Q: How does a nanobody hold on to a site made mostly of loops, where greasy aromatic rings lie among charged side chains and exposed backbone? The target is a DUF6233 domain-containing protein from an unclassified Streptomyces.

Target sequence: MSGSEPAMPSRLELLRFLRRYLLNELARVDGWIQQETLRDEGRRGAHLRATRAAERPWWLHHEDGKPVRLHASGCFFISRHDTGGACTRREALEALAQGAEACSGCRPDTDLGVE

Starting nanobody: QVQLQESGGGLVQAGGSLRLSCAASGSDYRLIIAGWYRQAPGKEREQVAGIKDYDEINYADSVKGRFTISRDNDTVYLQMNSLKPEDTAVYYCAAEVRSKYSRSRGTIYWGQGTQVTVSS

A: It has to cover the rings while supplying partners for polar groups that lose their water. Every structure and binding outcome here comes from prediction, and nothing is measured.

With each chain numbered sequentially, binder I33, Y37, A94, E96 and I108 surround target F77, while binder Q47, K52 and N58 meet target F76. Binder E96 forms a salt bridge with target R69, and binder D55 and E56 pair with target R80. This design is our first reference, and each variant is built on whichever design leads at the time.

Q: Binder R105, in CDR3, lies against target H61, V68 and the like-charged R69, and its backbone hydrogen-bonds to target E63. What does R105K do?

A: It ranks about level with the reference. Lysine loses the contact with target V68 but keeps the others, including the positive charge near R69, so the chemistry changes little.

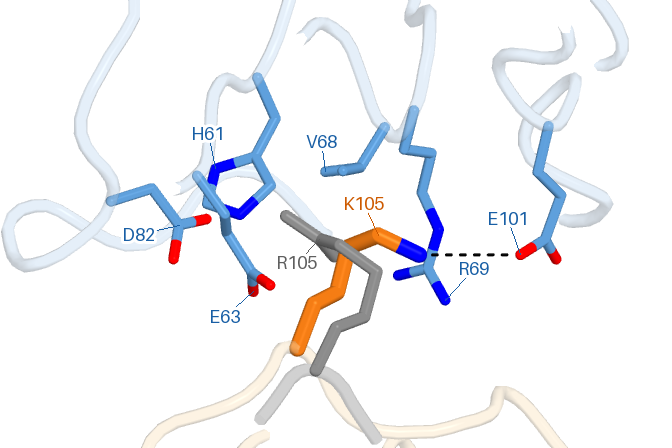
R105K is shown near target H61, E63, V68 and R69, with the old side chain gray, the new one orange and target residues blue. In every panel, a dashed line is a polar contact in that particular model; the text follows the consensus of the predictions, so the two can differ.

Q: And R105Y, which puts a neutral ring among those same neighbors?

A: Predicted affinity is essentially unchanged. Tyrosine rests against target H61, E63, V68 and R69 without the backbone hydrogen bond. Relief of repulsion may offset that loss, or the position may simply be permissive.

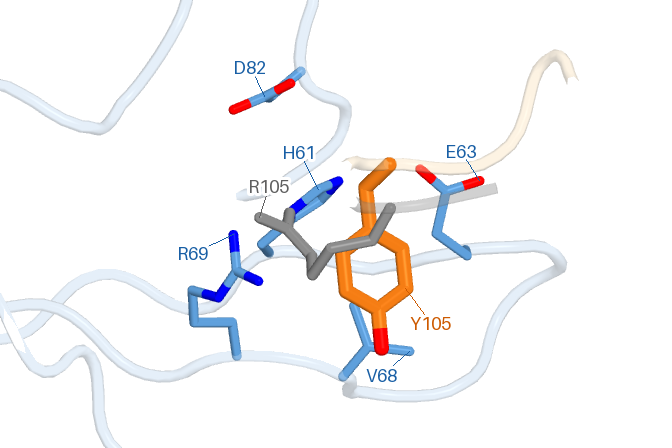
R105Y is shown with target H61, E63, V68 and R69.

Q: Next door, binder S104 only grazes target E63. How does S104T fare?

A: It brings no clear gain or loss. Threonine is just as peripheral, so its extra methyl probably has nothing to cover.

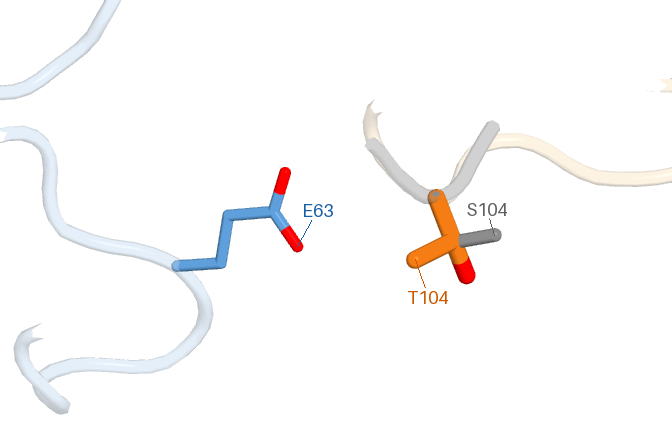
Binder S104T is shown beside target E63.

Q: Binder G35, in CDR1, has no consistent contact with the target. What happens with G35V?

A: This variant ranks higher and becomes the reference. Valine reaches target F76 and F77, probably filling space that glycine leaves empty beside the rings. Elsewhere, binder R45 gains a hydrogen bond to the backbone of target G105, and binder Q47 stops packing against target F76.

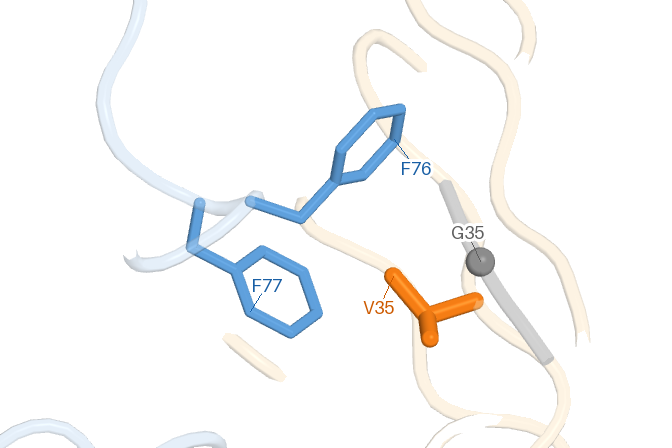
G35V is shown with target F76 and F77.

Q: Binder N58, in CDR2, leans on target F76. What about N58R?

A: The ranking hardly moves, so asparagine stays. Arginine keeps that contact and hydrogen-bonds to the backbone of target G74, while binder A94 loses touch with target F77. The new bond may only repay the cost of ordering a long side chain.

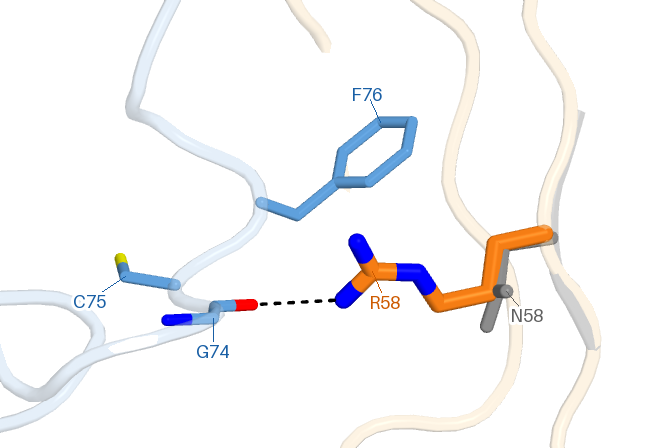
N58R is shown with target G74, C75 and F76.

Q: Binder Y54, also in CDR2, has no lasting partner on the target. Does Y54E matter?

A: It scores alongside the reference and is not kept. Glutamate hydrogen-bonds to target H81, and the contact of binder A94 with target F77 drops out. Competition from water may leave the added bond worth little.

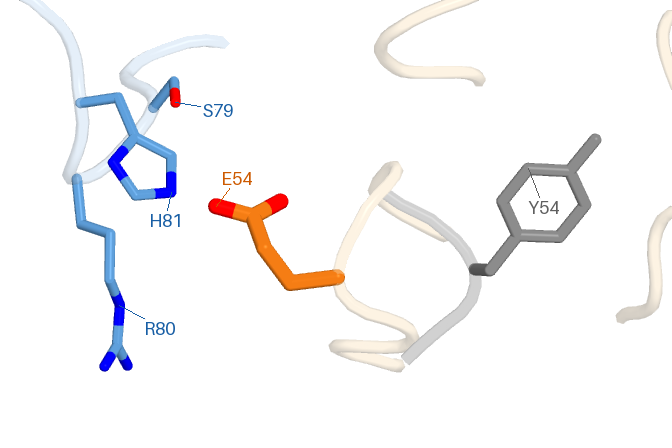
Y54E is shown near target S79, R80 and H81, with the old binder laid onto the new pose.

Q: Suppose G50E, R105L and I108L come together. Binder G50 skims target F76, and binder I108 sits against target R69 and F77. Binder R105 has its earlier contacts plus, in this reference, a salt bridge to target E101.

A: That is a large predicted loss, and the reference stands. The complex cannot be modelled reliably, so there are no new contacts to read. A charge forced beside target F76 is a plausible cause, as is a changed shape at binder position 108, but no single substitution can be blamed.

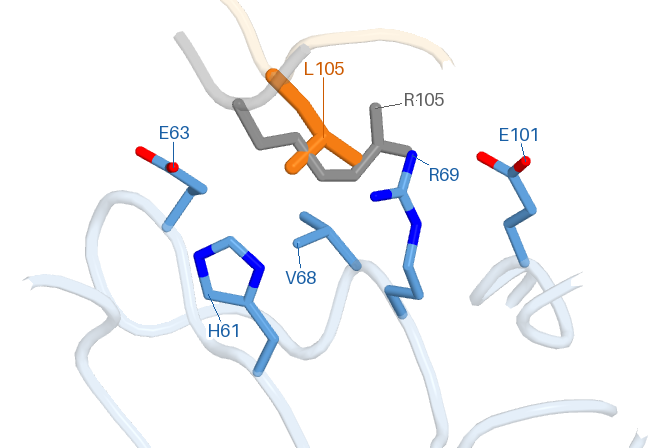
R105L is shown with target H61, E63, V68, R69 and E101.

Q: Back at binder S104, on the fringe of target E63, what does S104D do?

A: It ranks much the same. Aspartate puts a negative charge near target E63, and binder A94 loses its contact with target F77. Water may screen the repulsion at this edge.

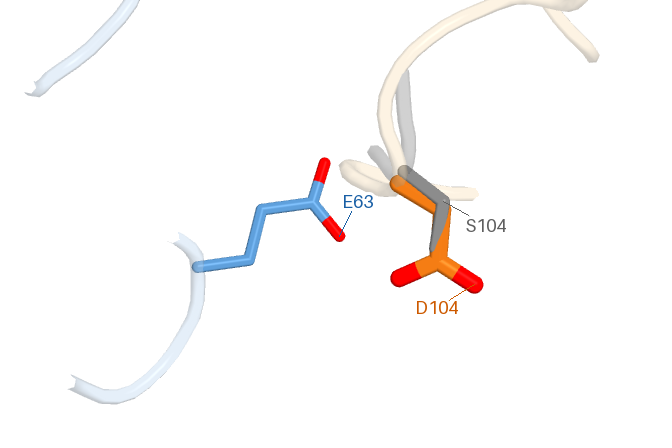
Binder S104D is shown beside target E63.

Q: What if binder I108, the CDR3 residue touching target R69 and F77, changes alone, as I108F?

A: The variant scores far below the reference, so isoleucine stays. No dependable binding arrangement emerges. The likely explanation is steric: a broad, rigid ring may not fit where isoleucine does, although both are hydrophobic.

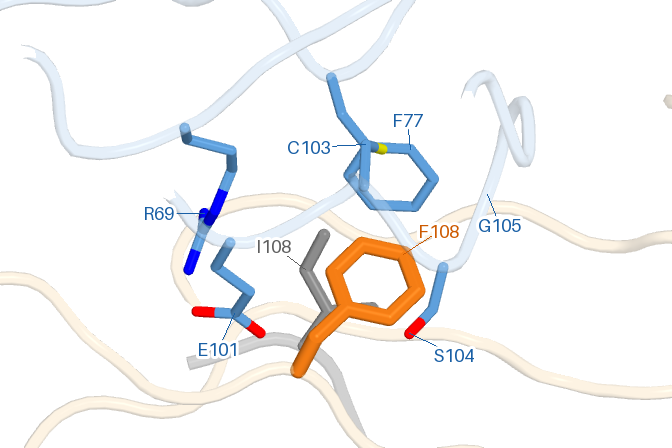
I108F is shown with target R69, F77 and nearby residues.

Q: Binder S104 scarcely reaches target E63. How does the longer side chain of S104Q compare?

A: Predicted affinity stays about where it is. Glutamine also just brushes target E63, so the added reach apparently finds no useful partner.

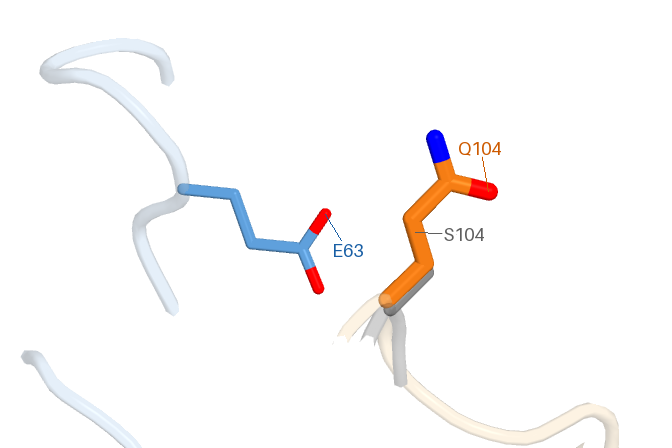
Binder S104Q is shown beside target E63.

Q: Binder I33, in CDR1, touches target F76 and F77 in this reference. What comes of trimming it with I33V?

A: The two rank about equally, and isoleucine remains. Valine still meets both rings, although binder A94 no longer touches target F77. The extra carbon seems dispensable.

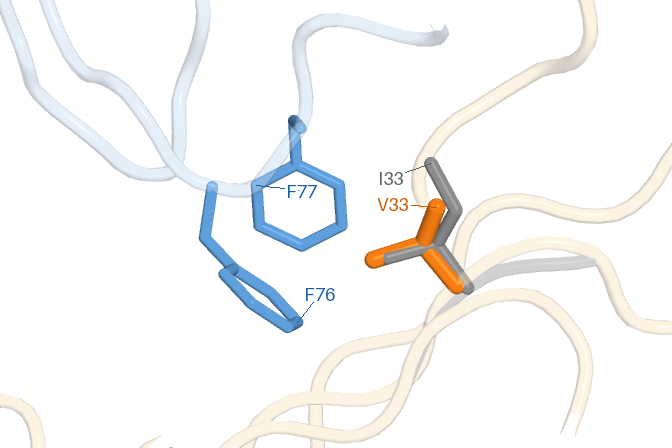
I33V is shown with target F76 and F77.

Q: And S104M, making the binder's glancing contact with target E63 a hydrophobic residue's job?

A: There is no appreciable change in rank. Methionine makes the same marginal contact. With threonine, aspartate and glutamine also neutral, this position probably faces mostly solvent.

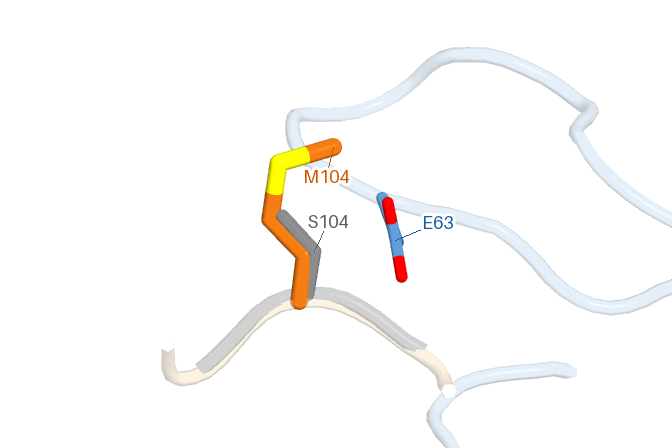
Binder S104M is shown beside target E63.

Q: Binder K52, in CDR2, lies against target F76 and hydrogen-bonds to the backbones of target F76 and I78. What does K52L do?

A: It is a predicted gain, and the reference now carries G35V and K52L. Leucine gives up those bonds and only lightly touches target S79 and H81. Binder Q47, however, picks up hydrogen bonds to the backbones of target G74 and F76, and contact with target C75. Binder I33 loses target F76, and binder R105 loses its bridge to target E101.

Leucine's own contacts do not explain the gain. Perhaps stripping water from lysine costs more than its bonds return, or the target loop settles better against binder Q47.

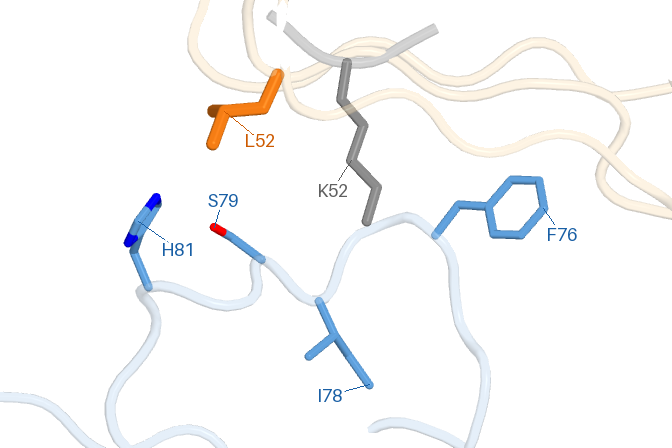
K52L is shown with target F76, I78, S79 and H81.

Q: What about I33K, Y54E and R105P together? Binder I33 now touches target F77, and binder Y54 still has no regular partner. Binder R105 hydrogen-bonds to target H61, rests on E63 and sits near R69.

A: The combination ranks better, and all three enter the reference. Binder K33 keeps contact with target F77, hydrogen-bonds to its backbone and forms a salt bridge with target D82. Binder P105 nestles against target E63 and V68, with no charge to repel R69. Binder E54 finds no stable contact, while binder L52 now reaches target F77.

Lysine offers an attractive explanation, with its carbon stem suited to a ring and its tip to polar partners. Proline might also stiffen CDR3. Neither appears alone, and Y54E is neutral on an earlier reference, so the credit belongs to the set.

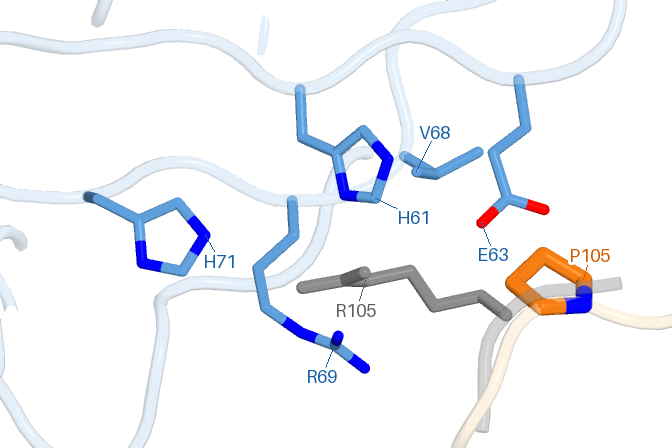
R105P is shown with target H61, E63, V68 and R69.

Q: Consider V35S, G50T and E56Y. Binder V35 touches target F76 and F77, and binder G50 grazes F76. Binder E56 contacts and hydrogen-bonds to target S79 and R80, with a salt bridge to the latter.

A: Predicted affinity is far lower, and none is kept. The nanobody has no trustworthy placement, so the reasons are inferred. Serine would shrink the hydrophobic cover on the rings, threonine could crowd target F76, and tyrosine cannot keep the salt bridge. Their effects cannot be separated.

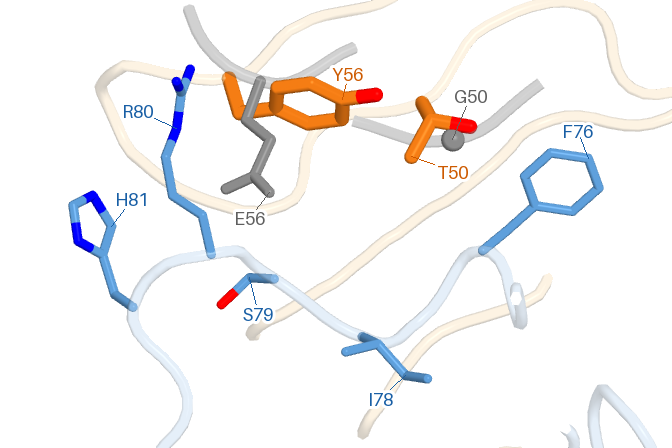
E56Y and G50T are shown with target F76, I78, S79, R80 and H81.

Q: Binder D53, in CDR2, makes only faint contact with target H81. How does D53L do?

A: It ranks on a par with the reference, which stays. Leucine has no persistent target contact, suggesting that neither side chain contributes much.

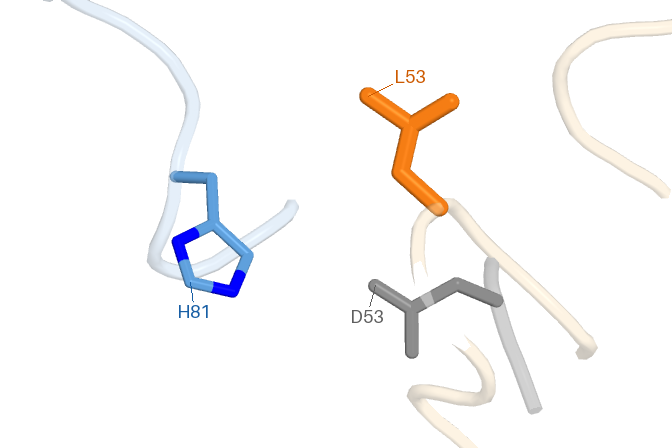
D53L is shown near target H81.

Q: Binder L52 now rests against target F77 and S79. What does L52M change?

A: It scores about even, so leucine is retained. Methionine touches the same residues, and either nonpolar side chain seems to suit the space.

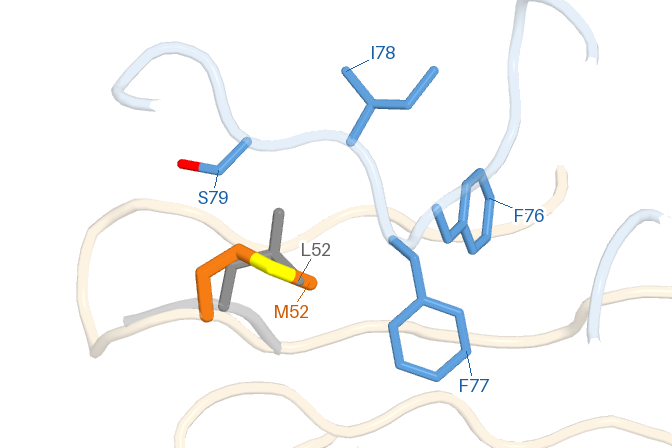
L52M is shown with target F76, F77, I78 and S79.

Q: Which design leads overall?

A: The one carrying I33K, G35V, K52L, Y54E and R105P. It ranks far above the start, and its interface is predicted with confidence.

Final sequence: QVQLQESGGGLVQAGGSLRLSCAASGSDYRLIKAVWYRQAPGKEREQVAGILDEDEINYADSVKGRFTISRDNDTVYLQMNSLKPEDTAVYYCAAEVRSKYSRSPGTIYWGQGTQVTVSS

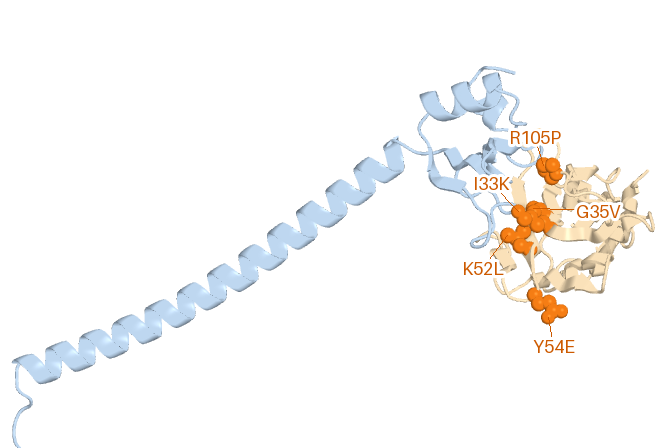
The whole final complex is shown with the target pale blue, the binder pale orange and side chains that differ from the start as orange spheres.

Q: So what does this target want from a binder?

A: The predictions favor closely fitted cover for target F76 and F77. On the binder, that means a small hydrophobic residue such as valine at 35, leucine or methionine at 52, and isoleucine at 108, supported by Y37, N58 and A94.

Around that core, the modelled interface pairs opposite charges: binder K33 with target D82, binder E56 with target R80, binder E96 with target R69, and binder R98 with target E63. Framework residues R45, Q47 and W110 of the binder hydrogen-bond to the target's loops, though no variant isolates the worth of these polar contacts. Binder positions 53, 54 and 104 look tolerant, and 105 accepts several kinds of side chain, including proline in the leading combination.

The predictions disfavor phenylalanine at binder position 108. Less certainly, because the evidence comes from combined substitutions, they argue against enlarging binder G50, making V35 polar or removing the charge of E56. They also give little reward for simply adding a hydrogen bond at the rim.